# Fitting a minibinder to a helix and a strand edge

A protein surface that sets a β-strand edge beside a helix poses a double chemical problem. The strand's backbone offers hydrogen bonds with strict geometry, while the neighbouring side chains mix hydrocarbon with charged groups that are costly to take out of water. Here that surface belongs to molybdopterin-guanine dinucleotide biosynthesis protein B of Clostridioides difficile, and its partner is a 92-residue minibinder.

Target sequence: MLLLDSFMKGHNFMYNILSVVSYSGVGKTTLIEGIIKELNKKGYRVGVIKHTCHDFDMDEEGKDTYKHRKSGARKVCIISDKRVAYIEELKEKNPLYKMIQLYEDMDLIIIEGYKNYRFKRLEVTRKGKYEDILY

Starting binder: EERVRIERIGPRRILITAPNFEDAIRVLVILLFLLRRIDRRRRRRRRELVNLKVQVGDDGIIRLFVDIDDEDDFDLLLEILKAVADPFEIID

The predicted pose of the binder on its target:
Amino acid sequence: MLLLDSFMKGHNFMYNILSVVSYSGVGKTTLIEGIIKELNKKGYRVGVIKHTCHDFDMDEEGKDTYKHRKSGARKVCIISDKRVAYIEELKEKNPLYKMIQLYEDMDLIIIEGYKNYRFKRLEVTRKGKYEDILY
Amino acid sequence: EERVRIERIGPRRILITAPNFEDAIRVLVILLFLLRRIDRRRRRRRRELVNLKVQVGDDGIIRLFVDIDDEDDFDLLLEILKAVADPFEIID
């Protein structure tokens, strides 16, 4: 059963999603930052999901949560008065629909990447450079 | 002082030309929420594809291309954009 496809059909109208795609170096990050700032001025809540095909770590070597994960913890969470940070080591599942559900209280969800999904799409290009469709 | 310009350039295609990045962002945000309201009002079951392309020019001009598959949604969007003259200069 393709749970992600079924979930997306049932929830695309419930969530306001914008997929932003571009070739590297054309201004995607600057555009996304601008959108977020403008929406915040208007009192809207904005969430961001970024897909990367590269390994990453948002934690730092030497931190307790980093050490917990390196010891085998699959999930760690840091909570303070003002923010929460959550990291999960994935083994098998595509987490996209789960992550979208966590953003249900957002007025707009910006997804950076995931070119193969049928979300409302914003393509960013530079004149005279990669003017063809990105996918 | 230059303004945002709106121009129909195809059967279901609009070109919005902004003189700078800040104006482009303001127009884009307006467009995103207007398109959201149009979709929700029509209660469509089939996914409608709305493609937005932002082209950054070497001259600092930002061009937004809006493609809308549904003719009624396109006509409605265009009529609303033409009615909002204050921040826009409409070019037929």

Every structure and binding verdict here comes from computation, with no experimental measurement behind it.

At the start, binder helix 1 lies against the target helix spanning T30 to K42, and binder strand 3 pairs with the target's backbone from R121 to K127. Each variant is made from the best design so far, called the parent, and compared with it. Substitutions always refer to the binder.

## 1. V29→N + N51→Y + K53→Q

Do these substitutions reduce the binder's affinity for the target? Yes, predicted affinity falls sharply, and the parent stays.

In the parent, binder V29 rests against target E38, L39 and K42. On strand 3, N51 grazes target R121 and Y135, and K53 lies against target E123. The variant cannot be placed reliably. Burying asparagine's polar amide in place of valine could be costly, but the strand substitutions may also contribute.

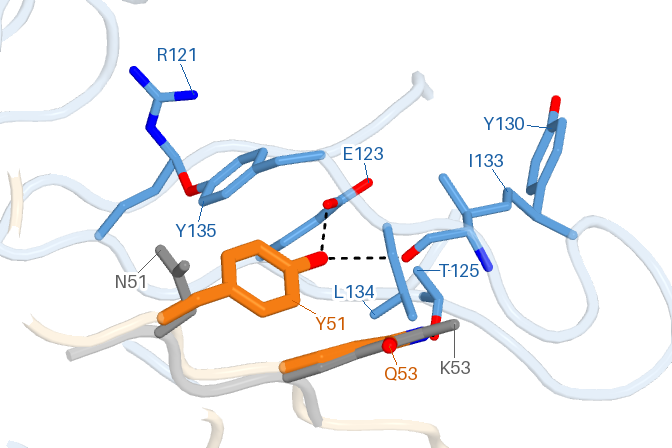
K53→Q and N51→Y, with old side chains in gray and new in orange, near target R121, E123 and Y135 in blue. Each close-up shows one of several predicted models, with close polar atoms joined by dashes; the text counts only contacts that most of the models share.

## 2. V29→Y + L52→V

Is this pair harmful or helpful? Very harmful, the prediction suggests, so it is discarded.

No dependable pose emerges. Tyrosine may be too bulky for the space V29 occupies against the target helix. Shortening binder L52, which touches target L122 and pairs with the backbone of R121 and E123, could also loosen the packing.

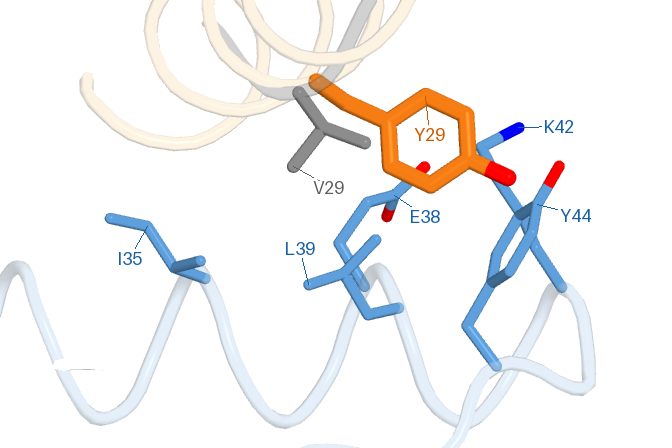
V29→Y, laid onto the parent's pose, with target I35, E38, L39 and K42.

## 3. R36→L + Q55→S

Is binding enhanced in this variant? No, predicted binding is diminished, and the parent is kept.

Binder R36, on helix 1, hydrogen-bonds to the backbone of target F13, M14 and Y15. Leucine's side chain cannot, although it still touches target N16 and adds K120. Binder position 55 trades target K127 for I133. The pose shifts, bringing binder F65 against target Y130 and I133, while binder V56 loses its backbone bond to target K127. The disturbed strand pairing may outweigh the new packing.

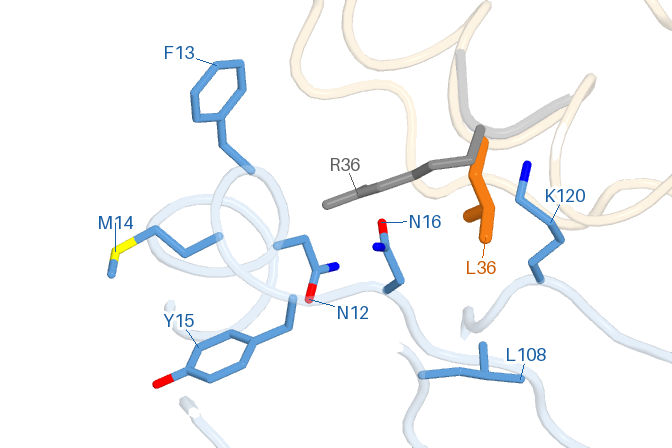
R36→L with target F13, M14, Y15, N16 and K120.

## 4. V29→N + Q55→T

Does this pair lower affinity? Yes, computed affinity drops steeply, and neither substitution is retained.

The variant has no trustworthy pose, so it is unclear whether T55 keeps glutamine's contact with target K127. V29→N has now fared badly with different companions, which suggests that an amide is poorly suited to the spot beside target L39.

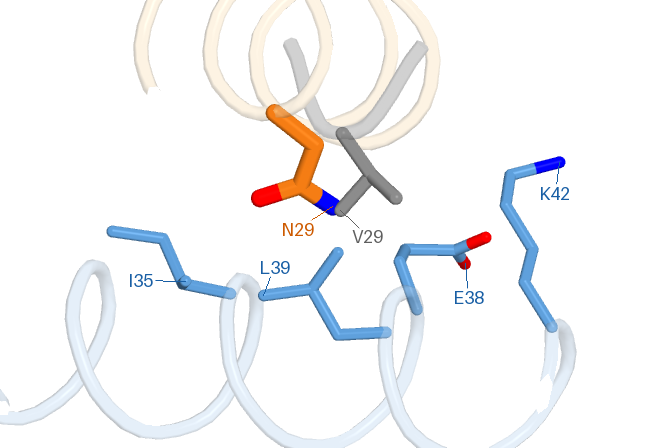
V29→N with target I35, E38, L39 and K42.

## 5. R45→I + L49→E

Are these loop substitutions harmful or helpful? Neither, as modelled, so the parent stands.

Neither original residue has a lasting contact with the target. Binder I45 now reaches target K9, and binder E49 lies against target R118. Such peripheral contacts may be too exposed to add much.

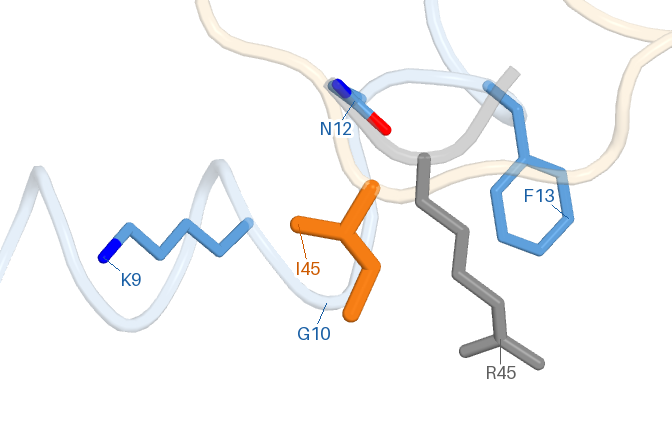
R45→I with target K9, G10, N12 and F13.

## 6. L28→F + V50→E + V56→Q

Is binding enhanced by this combination? No, it is predicted to be greatly diminished, and the variant is dropped.

In the parent, L28 on helix 1 fits against target I35 and L122. On strand 3, V50 skims target K120 and R121, and V56 pairs with the backbone of target T125 and K127. The variant's placement is uncertain. Phenylalanine might crowd the interface, or losing the strand-favoring valines might unsettle strand 3; these possibilities cannot be separated.

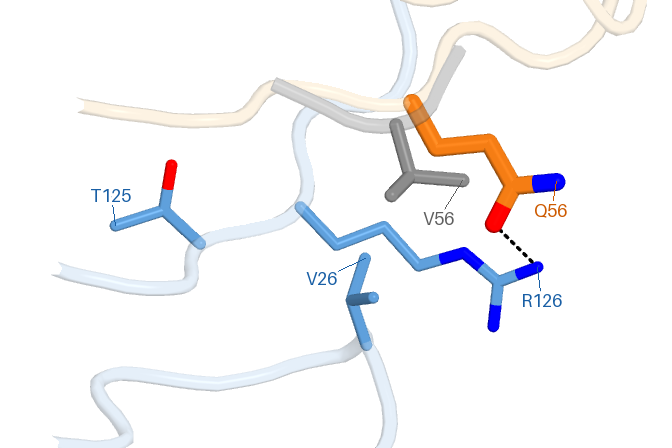
V56→Q with target V26, T125 and R126.

## 7. L52→F + Q55→D

Do these strand substitutions reduce affinity? No, predicted affinity seems steady, and the parent remains.

Binder F52 preserves leucine's backbone bonds and its contact with target L122, adding packing against L18 and R121. Binder D55 exchanges packing against target K127 for hydrogen bonds to T125 and the K127 backbone. Elsewhere, binder R36 loses its bond to target F13. Position 52 appears to have room for a ring, but the added contacts bring no clear net gain.

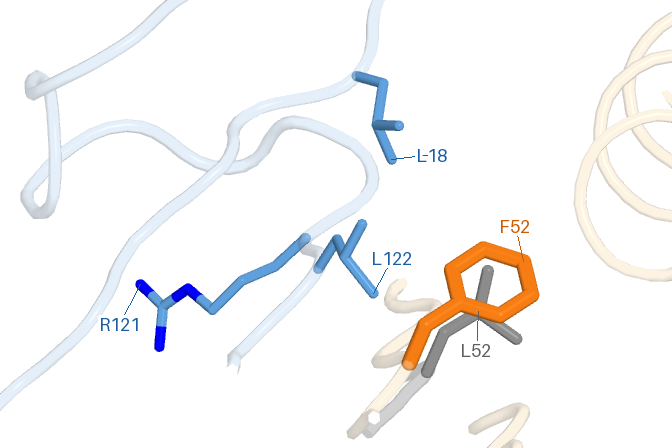
L52→F with target L18, R121 and L122.

## 8. L28→I + F33→V

Are these helix substitutions harmful or helpful? Helpful, by prediction, and this variant becomes the parent.

Binder I28 touches target I35 and L122, as leucine does. The smaller V33 keeps target Y44 but gives up L39. Salt bridges appear between binder R36 and target D107 and between binder E48 and target R118, while R36 loses its bond to target F13. A less bulky helix face may settle more comfortably, though neither substitution is tested alone.

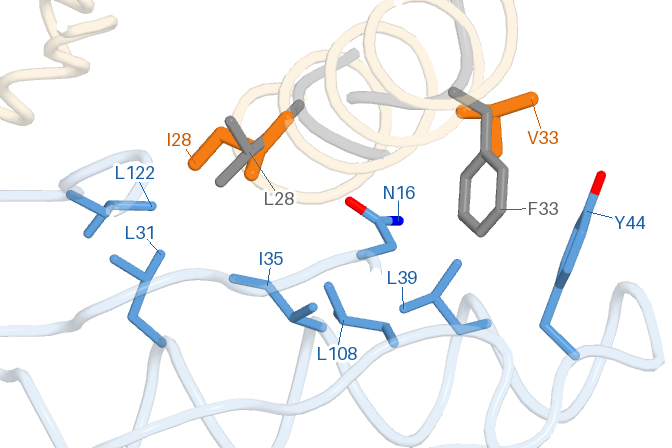
L28→I and F33→V with target I35, L39, Y44 and L122.

## 9. F21→Y + V29→W

Is binding enhanced by this pair? No, modelled binding is far weaker, and the parent is unchanged.

In the parent, F21 lies against target L31, and V29 nestles among target I35, E38, L39 and K42. The variant finds no convincing pose. Tryptophan probably overfills the space at position 29, although the hydroxyl added at position 21 could also interfere.

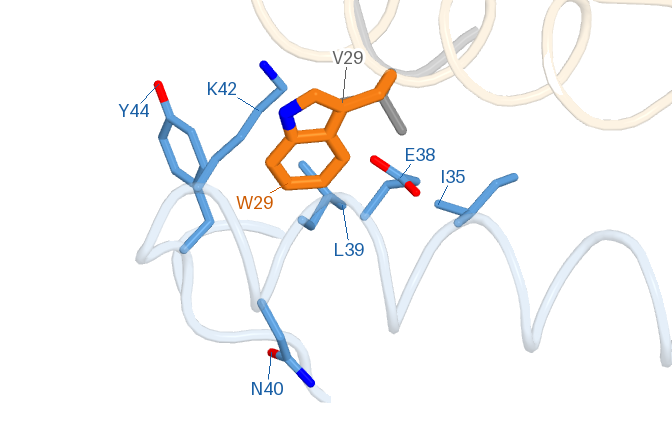
V29→W, laid onto the parent's pose, with target I35, E38, L39 and K42.

## 10. R43→G + R45→T + K53→R

Do these substitutions cost affinity? No, computed affinity seems level, and the parent carries on.

Binder R53 forms a salt bridge with target E123 and reaches L134. In the binder's loop, G43 only brushes target F13, as arginine does, and T45 meets target N12. However, the bridge from binder E48 to target R118 disappears, so gains and losses may cancel.

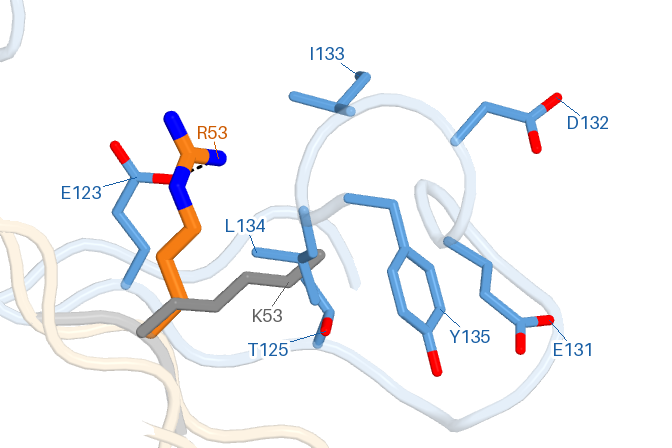
K53→R with target E123, T125 and L134.

## 11. R45→T + V56→L

Is this pair harmful or helpful? Apparently helpful in the prediction, and both substitutions pass into the new parent.

Binder L56 keeps the backbone bonds to target T125 and K127, and its longer side chain now reaches V124 and R126. The backbone of binder T45 hydrogen-bonds to target N12, while binder I28 loses touch with target L122. Since R45→T brings no gain in variant 10, leucine's extra packing is the likelier cause, though it is not isolated.

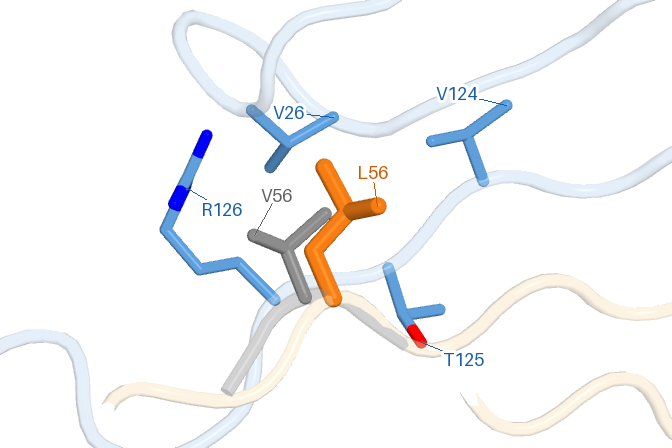
V56→L with target V26, V124, T125 and R126.

## 12. R36→D + K53→R

Is binding enhanced in this variant? No, predicted binding is essentially unaltered, and the pair is not adopted.

In this parent, R36 simply rests against target N16. Aspartate keeps that contact and adds a hydrogen bond to target Y44. Binder R53 lies against target E123 and T125, where lysine only grazes E123, but binder T45 loses its bond to target N12. Positive charge at position 36 thus seems dispensable here.

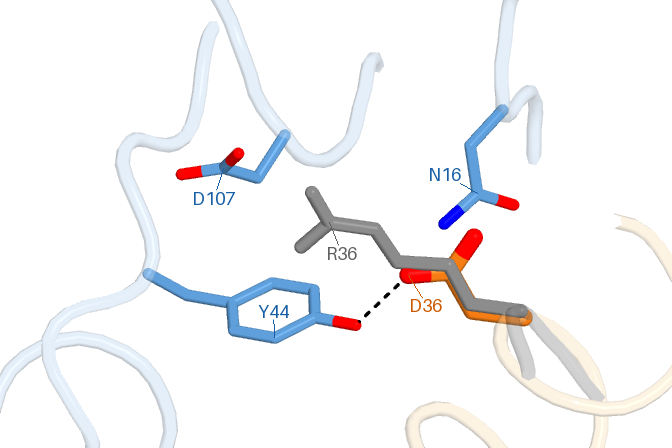
R36→D with target N16, Y44 and D107.

## 13. V29→A + R47→P + E89→N

Does this combination reduce affinity? No, affinity is expected to hold steady, and the parent is retained.

Binder A29 keeps only target L39 from valine's contacts, while binder R26 now meets target E38. In the binder's loop, P47 touches target N12, and N89 on strand 5 makes no lasting contact. Position 29 appears to tolerate a smaller nonpolar residue much more readily than a bulky or polar one.

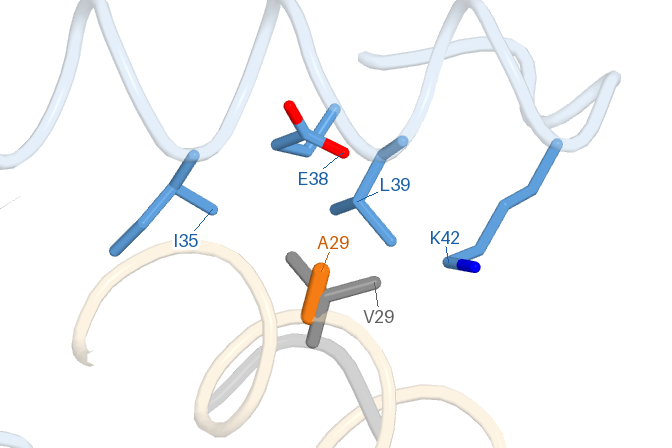
V29→A with target I35, E38, L39 and K42.

## 14. I25→M + E48→N + L52→F

Is this set harmful or helpful? Neither, according to the prediction, so it is set aside.

On helix 1, M25 retains target L31 and G34 but loses I35 and E38. Binder F52 again reaches target L18, and loop position 48 stays at the fringe near target N12. Binder E22 gains a salt bridge to target K41 but also approaches the like-charged E38. These exchanges plausibly offset one another.

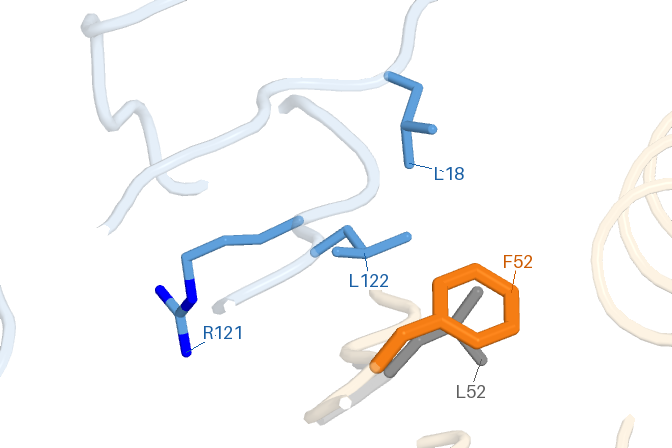
L52→F with target L18, R121 and L122.

## 15. V29→Y + L52→Y

Is binding enhanced by these tyrosines? No, computed binding is severely diminished, and the parent stays.

No reliable pose is available to compare with the parent, where V29 meets the target helix and L52 meets target L122. Phenylalanine is tolerated at position 52, whereas every variant with a ring at 29 fares badly. Crowding at 29 is therefore the simpler inference, although the Y52 hydroxyl may add a penalty.

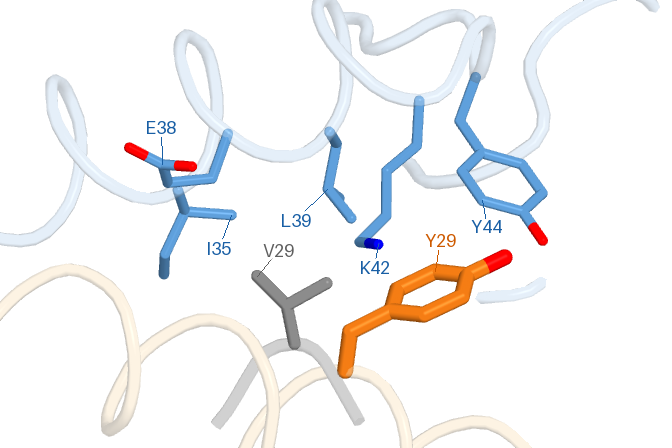
V29→Y with target I35, E38, L39 and K42.

## 16. R36→D + L49→P + Q55→E

Do these substitutions reduce affinity? No, predicted affinity seems to increase, and all are carried forward.

Binder D36 keeps target N16 and adds packing and a hydrogen bond with Y44. Binder P49, like leucine, has no stable contact, though it might stiffen the loop. Binder E55 stays against the positive target K127 but lies near the negative E131. Binder L56 swaps target V124 for V26, and binder T45 loses its bond to target N12. The Y44 bond also appears in variant 12 without benefit, so the contacts do not fully explain the gain.

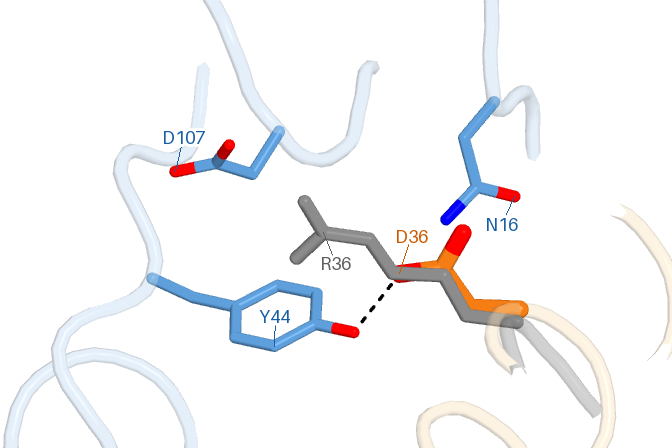
R36→D with target N16, Y44 and D107.

## What this target asks of a binder

Variant 16 is the best design overall, with a confidently modelled interface and far better predicted binding than the start. It carries L28→I + F33→V + R36→D + R45→T + L49→P + Q55→E + V56→L.

Final binder: EERVRIERIGPRRILITAPNFEDAIRVIVILLVLLDRIDRRRRRTRREPVNLKVELGDDGIIRLFVDIDDEDDFDLLLEILKAVADPFEIID

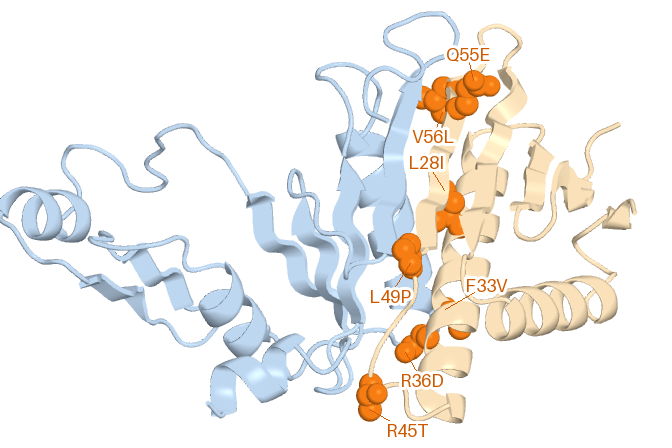
The final complex, with the target in pale blue, the binder in pale orange and side chains that differ from the start as orange spheres.

The predictions favor a nonpolar face on binder helix 1. Its F21, I25, I28 and V29 cover the target helix, while its L32 and V33 meet target L18 and Y44. Position 29 appears the most demanding, suiting small nonpolar valine or alanine. At binder position 36, a hydrogen-bonding side chain fits, with aspartate reaching target Y44.

They also favor unbroken backbone pairing from binder V50, L52, V54 and L56 to target R121, E123, T125 and K127. Position 52 accepts leucine or phenylalanine, and leucine at 56 adds packing against target V26 and R126.

The predicted liabilities are an aromatic ring or asparagine at position 29 and substitutions that disturb the strand pairing. Extra loop contacts or surface salt bridges do not reliably improve predicted binding, so the fit of the helix and strand comes first.